# A nanobody against an acidic helix of a C-type lectin domain

A tyrosine projecting from a helix, close to a run of acidic side chains, was the landmark of this site. The target was a C-type lectin domain-containing protein from Boreoeutheria, and the binder was a nanobody. All structures and binding effects described here, however believable, were computed rather than measured.

Target sequence: MVAEVDSRGSHQHHSSSREHSHEAICFVCNTCPEKWINFQRKCYYFGKGTKQWVHARYACEDMEGQLVSIHSLEEQDFLTKHASHTGSWIGLRNLDLKGEFVWVDGSHVDYSNWAPGEPTSRSQGEDCVMMRGSGHWNDAFCDRELGAWVCDRLATCTPPASEGSAESVGPDSRRGPDGRLPAPSAPLHS

Starting nanobody: QVQLQESGGGLVQSGGSLRLSCAASRNISDFTIMGWYRQAPGNQRELVASIYDDGYTLYVDSVKGRFTISRDIAENTVYLQMNSLNPEDTAVYYCKGVISLRYRAVSYWGKGTQVTVSS

Computed backbone of the complex, before any changes:
Amino acid sequence: MVAEVDSRGSHQHHSSSREHSHEAICFVCNTCPEKWINFQRKCYYFGKGTKQWVHARYACEDMEGQLVSIHSLEEQDFLTKHASHTGSWIGLRNLDLKGEFVWVDGSHVDYSNWAPGEPTSRSQGEDCVMMRGSGHWNDAFCDRELGAWVCDRLATCTPPASEGSAESVGPDSRRGPDGRLPAPSAPLHS
Amino acid sequence: QVQLQESGGGLVQSGGSLRLSCAASRNISDFTIMGWYRQAPGNQRELVASIYDDGYTLYVDSVKGRFTISRDIAENTVYLQMNSLNPEDTAVYYCKGVISLRYRAVSYWGKGTQVTVSS
Repeated sequence: MVAEVDSRGSHQHHSSSREHSHEAICFVCNTCPEKWINFQRKCYYFGKGTKQWVHARYACEDMEGQLVSIHSLEEQDFLTKHASHTGSWIGLRNLDLKGEFVWVDGSHVDYSNWAPGEPTSRSQGEDCVMMRGSGHWNDAFCDRELGAWVCDRLATCTPPASEGSAESVGPDSRRGPDGRLPAPSAPLHS
Repeated sequence: QVQLQESGGGLVQSGGSLRLSCAASRNISDFTIMGWYRQAPGNQRELVASIYDDGYTLYVDSVKGRFTISRDIAENTVYLQMNSLNPEDTAVYYCKGVISLRYRAVSYWGKGTQVTVSS
């Protein structure tokens, strides 16, 4: 029995079988707000409307998201299928002092999809990054106006299904005596 | 925990002025966006004005030239000066603040203050 989970040698088929056999103990993190599209553990909003990069950033933050960061070929392929044909702002920008591109959400830059010959920026000021209809990236002046932009945010997780019989209201147990969600502020008066 | 508290609402005659205040429990320079929204009975809450951390301001068309959003960092307060009020401005006004964190942005809302414009 233990041989199936041999941490030293059990890896070949072990990883693939875990995705399906034990859903009762796994959280599913794929729930998104209306108009947002789920892929893996994130939600994406494909914005329309002419904006400079910084205004696209604000629009995403106003919806509790951020301009999209991209971390894998699979994520890039998903984005390419859904993104505007005419180009979209994404969350990558050049830092002025070092010419280093970073994701605005603070995640690591561990994947890139630059078009051949990009980035080509030699300008002063900060450079911003757009994704072409092909999915490839190029740098652009941050005050350029694009008609599309992409936000992301983390998807919401749901509890394991095996606890469905406890549908008898976790929230009620968390409500204070007045039936509201616990306010963090119930200040002690004395 | 972030708390926003509106004040300055009330009853005013058409053509009058009011100044709404939104006091924050933390430094308002921490917010990337602060703004005012309003909700009239039977309607959805709608944007009125926003001020961004770079100083840019945005107004809906119906209030341009009449309303001014501003902030006072020393007082930790965002203001909405409302001039030339008309009955269509009657609503509950809410302050909103947005803080950008790693991997997410979080919105905070005040409790609202009633503005009533009589003819």

Numbering runs sequentially along each chain, without an antibody scheme. The target's tyrosine, Y58, shared its helix with H55, R57, E61 and D62, while E64 to Q66 and D105 to S107 lay in loops. The nanobody set CDR1 and CDR2 against the helix, and CDR3 stretched from there across the loops. Each variant was made from the best design so far, the template, and compared with it.

## I33→N + S107→N

Together, I33→N + S107→N were predicted to destabilize the complex severely. In the template, I33 of CDR1 rested against the target's Y58, E61 and D62, while S107 of CDR3 hydrogen-bonded to target E64 through backbone and side chain. The variant could not be placed reliably. Asparagine is a poor substitute for a nonpolar packing group, but either mutation could have been responsible.

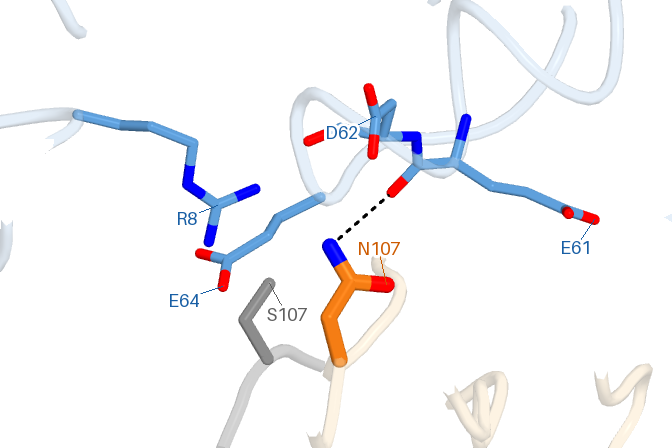
Binder S107→N near target R8, E61, D62 and E64, with the old side chain gray, the new one orange and target residues blue. Only one of the repeated predictions is pictured each time, with dashes for its possible hydrogen bonds; the discussion ignores those that don't recur across predictions.

## S107→D

On its own, S107→D gave a large predicted loss. The binder's serine hydroxyl had bonded to target E64, and with aspartate no dependable binding mode emerged. A carboxylate facing a glutamate suggested charge repulsion.

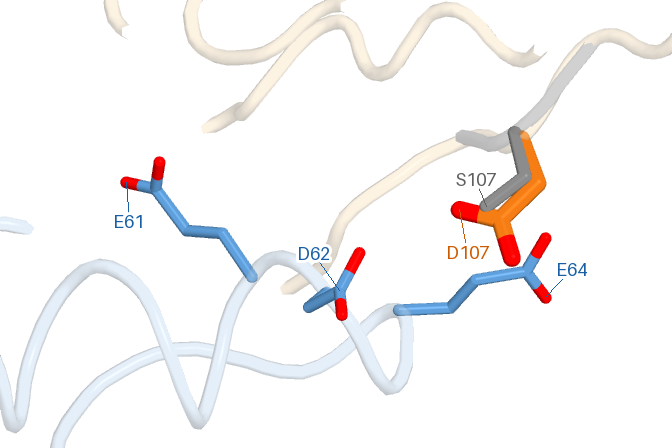
Binder S107→D, laid onto the template's pose, beside target E61, D62 and E64.

## I33→R

The I33→R variant was far inferior by the score. Arginine might seem a natural partner for target E61 and D62, but isoleucine had fitted against both and against Y58, and the variant found no convincing pose. The position probably needed compact nonpolar shape more than complementary charge.

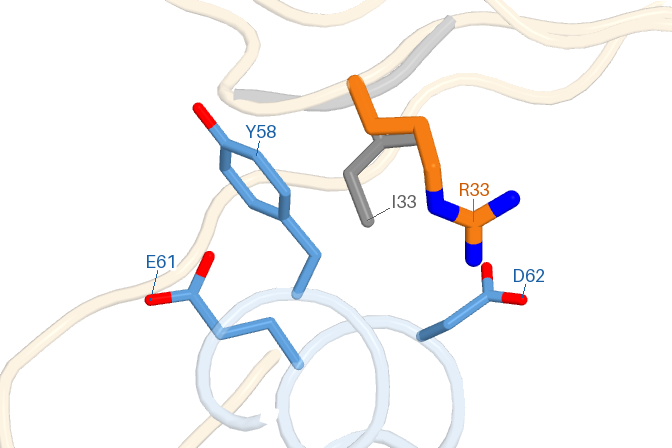
Binder I33→R, superimposed on the template's pose, with target Y58, E61 and D62.

## Y52→D

A large predicted loss followed Y52→D in CDR2. The binder's tyrosine had lain against target Y58, whereas the variant's placement was uncertain. Aspartate removed a broad aromatic surface and introduced a charge that is costly to bury, either of which could have mattered.

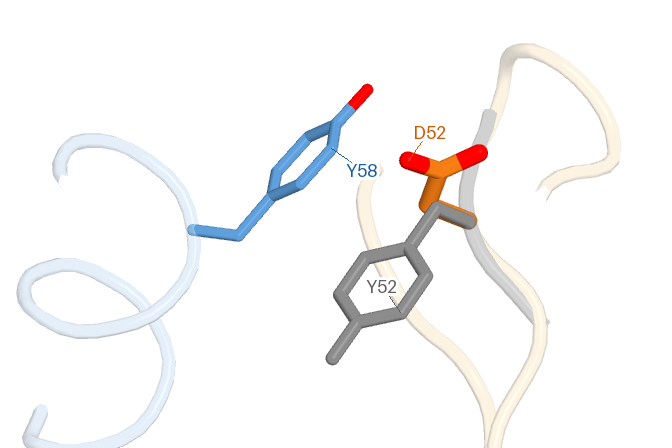
Binder Y52→D next to target Y58, overlaid on the template's pose.

## G55→D + S107→A

The pair G55→D + S107→A was predicted to stabilize the complex, and this variant became the template. Binder A107 gave up the hydroxyl bond to target E64 but kept the backbone bond and the packing, so the hydroxyl appeared dispensable here. Position 55 in CDR2 made no lasting target contact as glycine or aspartate. The pose shifted, and the contacts neither explained the gain nor assigned it to one mutation.

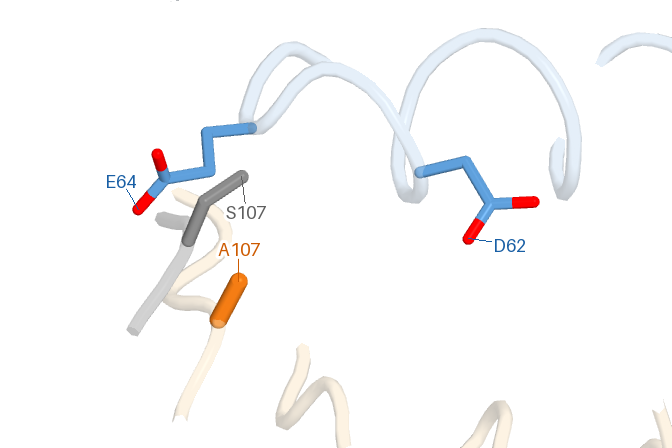
Binder S107→A beside target D62 and E64.

## K96→I

Against the new template, K96→I was far inferior by the score. This CDR3 lysine had formed a salt bridge with target D62 and a hydrogen bond to its backbone. An isoleucine side chain can do neither, which probably explained why the variant lacked a reliable pose.

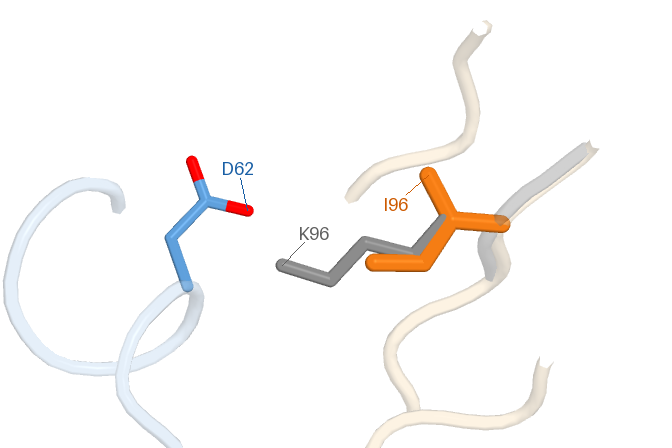
Binder K96→I, laid onto the template's pose, with target D62.

## T32→H

T32→H was predicted to destabilize the complex greatly. The CDR1 threonine had hydrogen-bonded to target E61, and no trustworthy arrangement was found with histidine. An imidazole can also donate a hydrogen bond, so its greater size and different reach were the likelier problems.

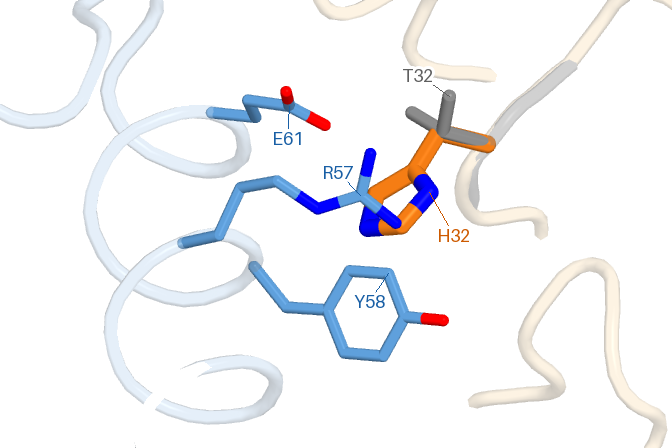
Binder T32→H near target R57, Y58 and E61, overlaid on the template's pose.

## T32→F + I33→V

Combining T32→F + I33→V brought a large predicted loss. Phenylalanine removed the binder hydroxyl that had met target E61, and valine trimmed the side chain lying on target Y58, E61 and D62. The new contacts could not be established. Valine was never tried alone, so its share of the loss stayed unknown.

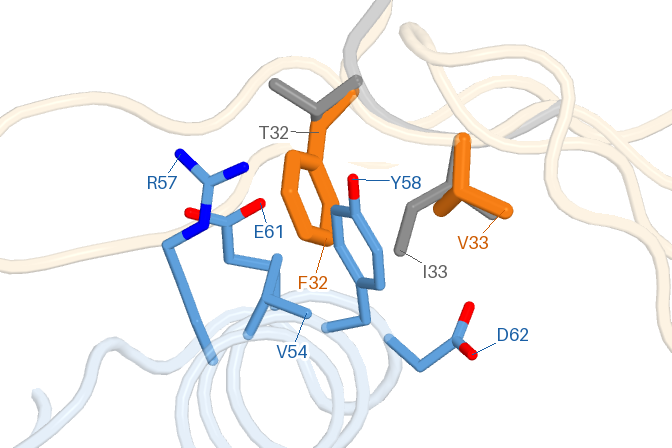
Binder T32→F + I33→V, superimposed on the template's pose, with target V54, R57, Y58, E61 and D62.

## D54→G + A107→S

The variant carrying D54→G + A107→S was much inferior by the score. In CDR2, D54 had hydrogen-bonded to target Y58, whereas glycine held no persistent contact. The restored binder serine regained its side-chain bond to target E64, and the pose moved. Losing the bond to Y58 or loosening CDR2 may have hurt, but the reversion could also have contributed.

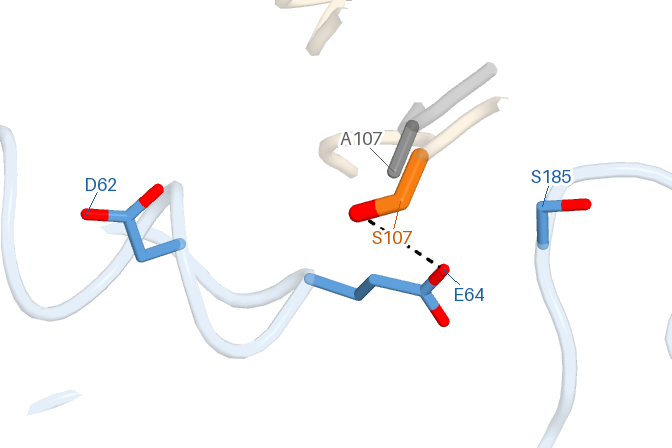
Binder A107→S with target D62, E64 and S185.

## Y52→S

With Y52→S, the predicted loss was large. Serine was presumably too short to replace the binder ring's packing against target Y58, and the binding mode became uncertain. Since both a neutral and an acidic replacement had fared badly, the missing ring was the simplest common explanation.

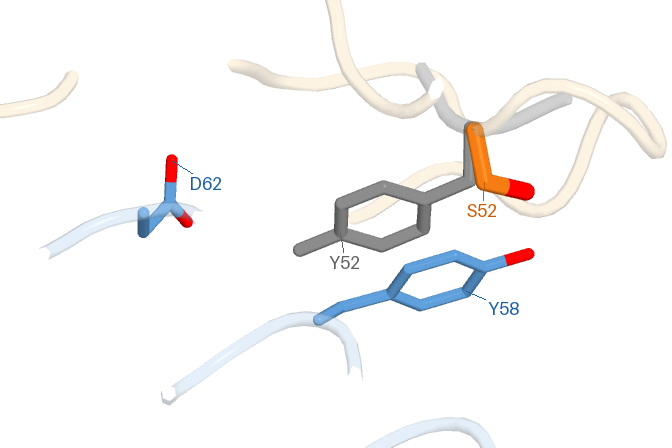
Binder Y52→S, laid onto the template's pose, near target Y58 and D62.

## K96→R + V106→F

K96→R + V106→F was predicted to destabilize the complex, though not drastically. Binder R96 kept the salt bridge to target D62 and the bond to its backbone, while binder position 106 only grazed target E64 before and after. The pose shifted, adding packing between binder T32 and target E61, and a bond from the backbone of binder Y103 to target Q66. These contacts did not account for the loss, and neither mutation was isolated.

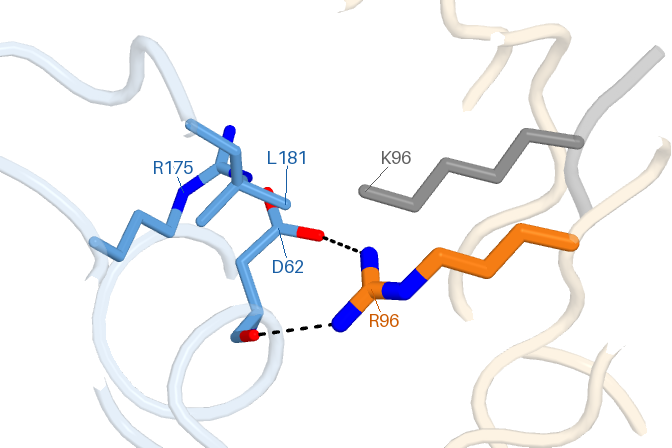
Binder K96→R among target D62, R175 and L181.

## T32→W + Y103→H

A large predicted loss came with T32→W + Y103→H. Binder T32 had bonded to target E61, while Y103 in CDR3 had paired backbone to backbone with target D105 and leaned on target S107. The variant had no well-defined pose. Every ring tried at position 32 had accompanied a loss, hinting at limited room, although H103 might have shared the blame here.

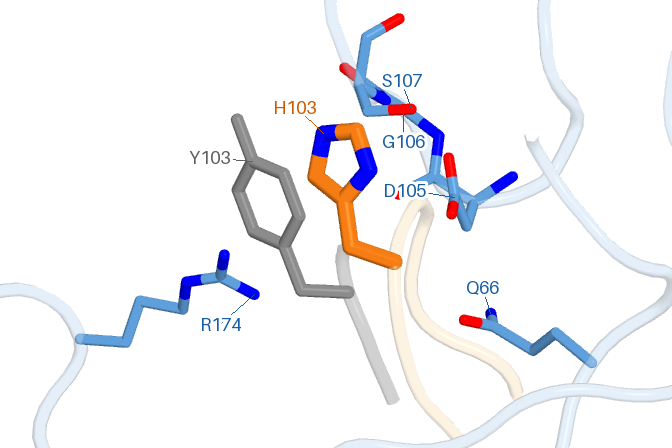
Binder Y103→H, overlaid on the template's pose, with target Q66, D105, G106, S107 and R174.

## A105→R

By the score, A105→R was far inferior. The CDR3 alanine had nestled against target E61 and E64, and arginine left the nanobody without a credible placement. Despite the acidic neighbours, its bulk probably outweighed any attraction.

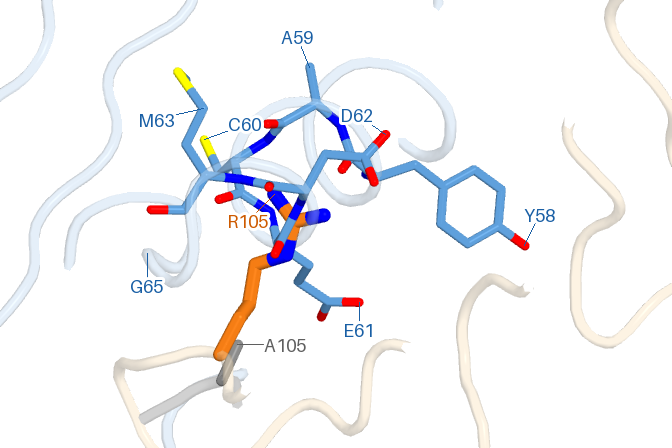
Binder A105→R, superimposed on the template's pose, beside target Y58 through M63 and G65.

## V98→T

The V98→T mutation was predicted to destabilize the complex sharply. Valine in CDR3 had packed against target E61, and the threonine variant could not be positioned with confidence. The two side chains are nearly the same shape, which pointed to polarity: a hydroxyl replacing a methyl may have had to shed water without finding a partner.

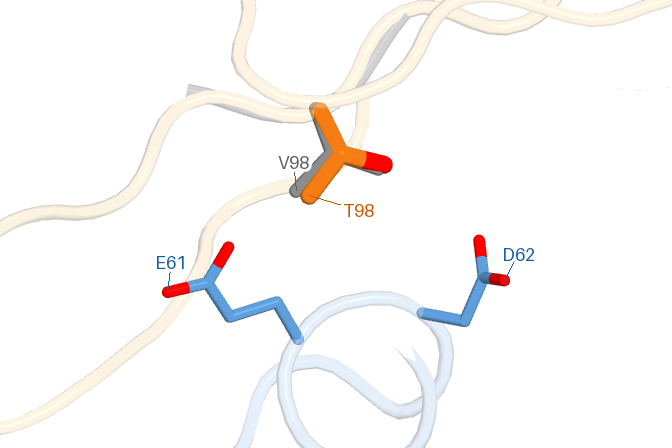
Binder V98→T near target E61 and D62, laid onto the template's pose.

## K96→S + L101→N

Pairing K96→S + L101→N produced a large predicted loss. Serine could not reproduce the binder lysine's salt bridge to target D62, and no reliable pose remained. Binder L101 had bonded to target Q66 through its backbone, which asparagine could in principle preserve. The earlier K96→I result made the missing lysine the stronger suspect, without clearing N101.

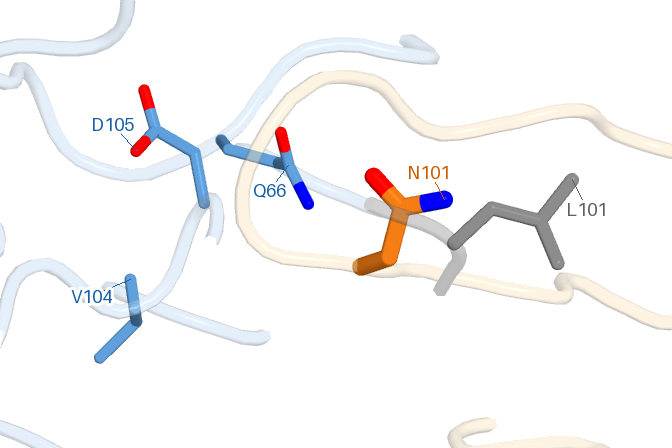
Binder L101→N, overlaid on the template's pose, with target Q66, V104 and D105.

## A105→S

A105→S proved far inferior by the score. The binder's methyl group had sat against target E61 and E64, and adding just a hydroxyl left the interface unresolved. Taken with the arginine result, this suggested a snug spot suited to a small nonpolar side chain.

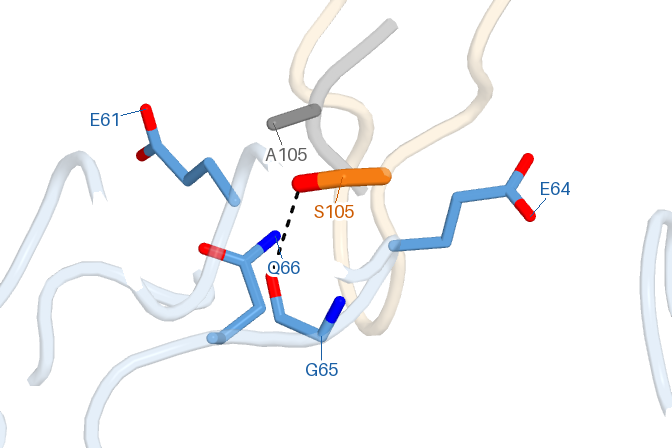
Binder A105→S beside target E61, E64, G65 and Q66.

## L58→E

The binder mutation L58→E gave a predicted gain and was carried forward into the template. Neither leucine nor glutamate at this CDR2 position touched the target consistently, although the pose shifted. Glutamate may have suited a solvent-facing position or altered the electrostatics at a distance, but direct contacts offered no explanation.

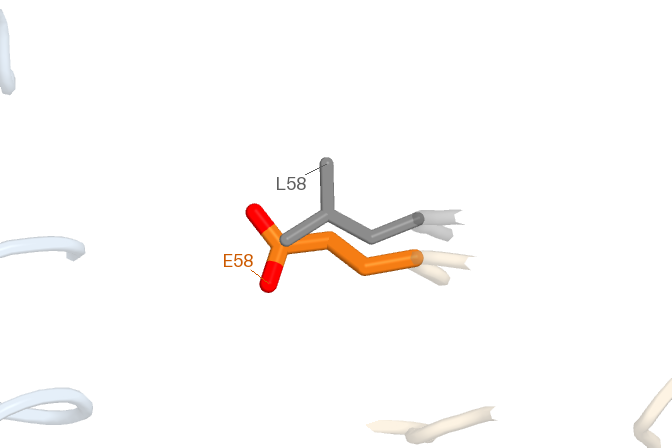
Binder L58→E, with no target residue close enough to be drawn.

## Y103→S

Y103→S was predicted to destabilize the complex markedly. The binder's tyrosine had made a main-chain bond with target D105 and packed against target S107, whereas the variant had no secure pose. Serine retains the same backbone groups, so the ring probably mattered, either for packing or for holding CDR3 in shape.

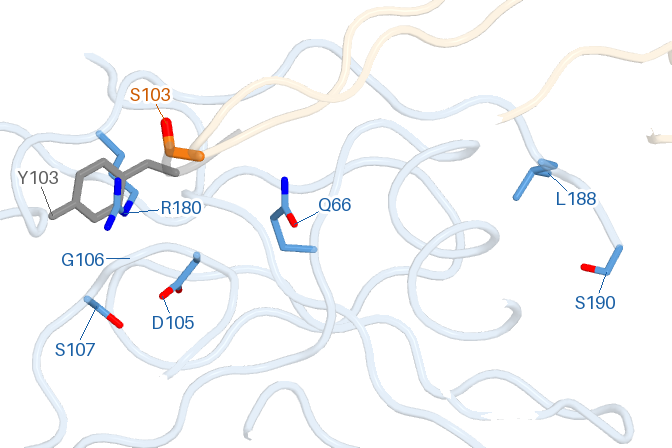
Binder Y103→S with nearby target residues, including Q66, D105, G106 and S107.

## The resulting nanobody: G55→D + L58→E + S107→A

The best design carried G55→D + L58→E + S107→A and was far superior to the start by the score.

Final sequence: QVQLQESGGGLVQSGGSLRLSCAASRNISDFTIMGWYRQAPGNQRELVASIYDDDYTEYVDSVKGRFTISRDIAENTVYLQMNSLNPEDTAVYYCKGVISLRYRAVAYWGKGTQVTVSS

Its interface was modelled with confidence and preserved most of the original contacts, although framework Y37 no longer bonded to target D62, and binder Y56 no longer packed against target H55. Of the mutated residues, only A107 touched the target steadily.

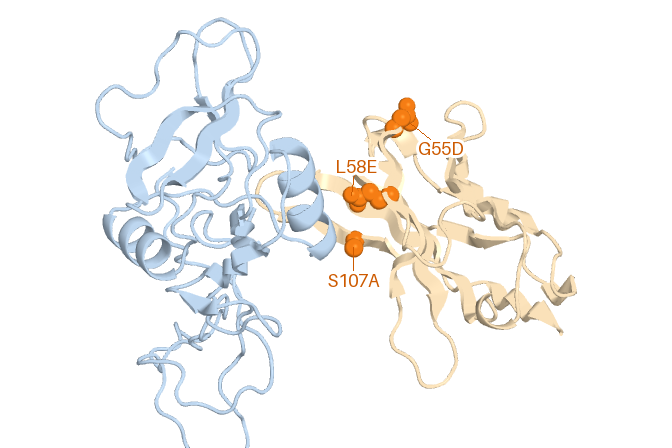
The whole final complex, with the target pale blue, the binder pale orange and the mutated side chains D55, E58 and A107 as orange spheres.

## What this target wanted from a binder

Around target Y58, the predictions favored an aromatic ring at binder position 52. The best design also kept D53 and D54 as hydrogen-bond partners for that tyrosine, with D53 bridging to target R57. Along target E61, D62 and E64, they favored the binder's compact nonpolar I33, V98 and A105, the small hydrogen-bonding T32, and a positive charge at 96, with lysine the best supported.

Across the target's loops, much of the modelled recognition ran through the CDR3 backbone, from L101 and R104 to target Q66, Y103 to target D105, and A107 to target E64. Binder S100 and R102 added hydrogen bonds but were never varied. Tyrosine was preferred at binder position 103, and alanine sufficed at 107.

The predictions disfavored rings at binder position 32, polar replacements at the packing positions, and aspartate at 107. They also disfavored arginine at 33 or 105, however acidic the neighbouring surface. The predicted gains came from variants that left the closely fitted core intact and changed residues around its edge.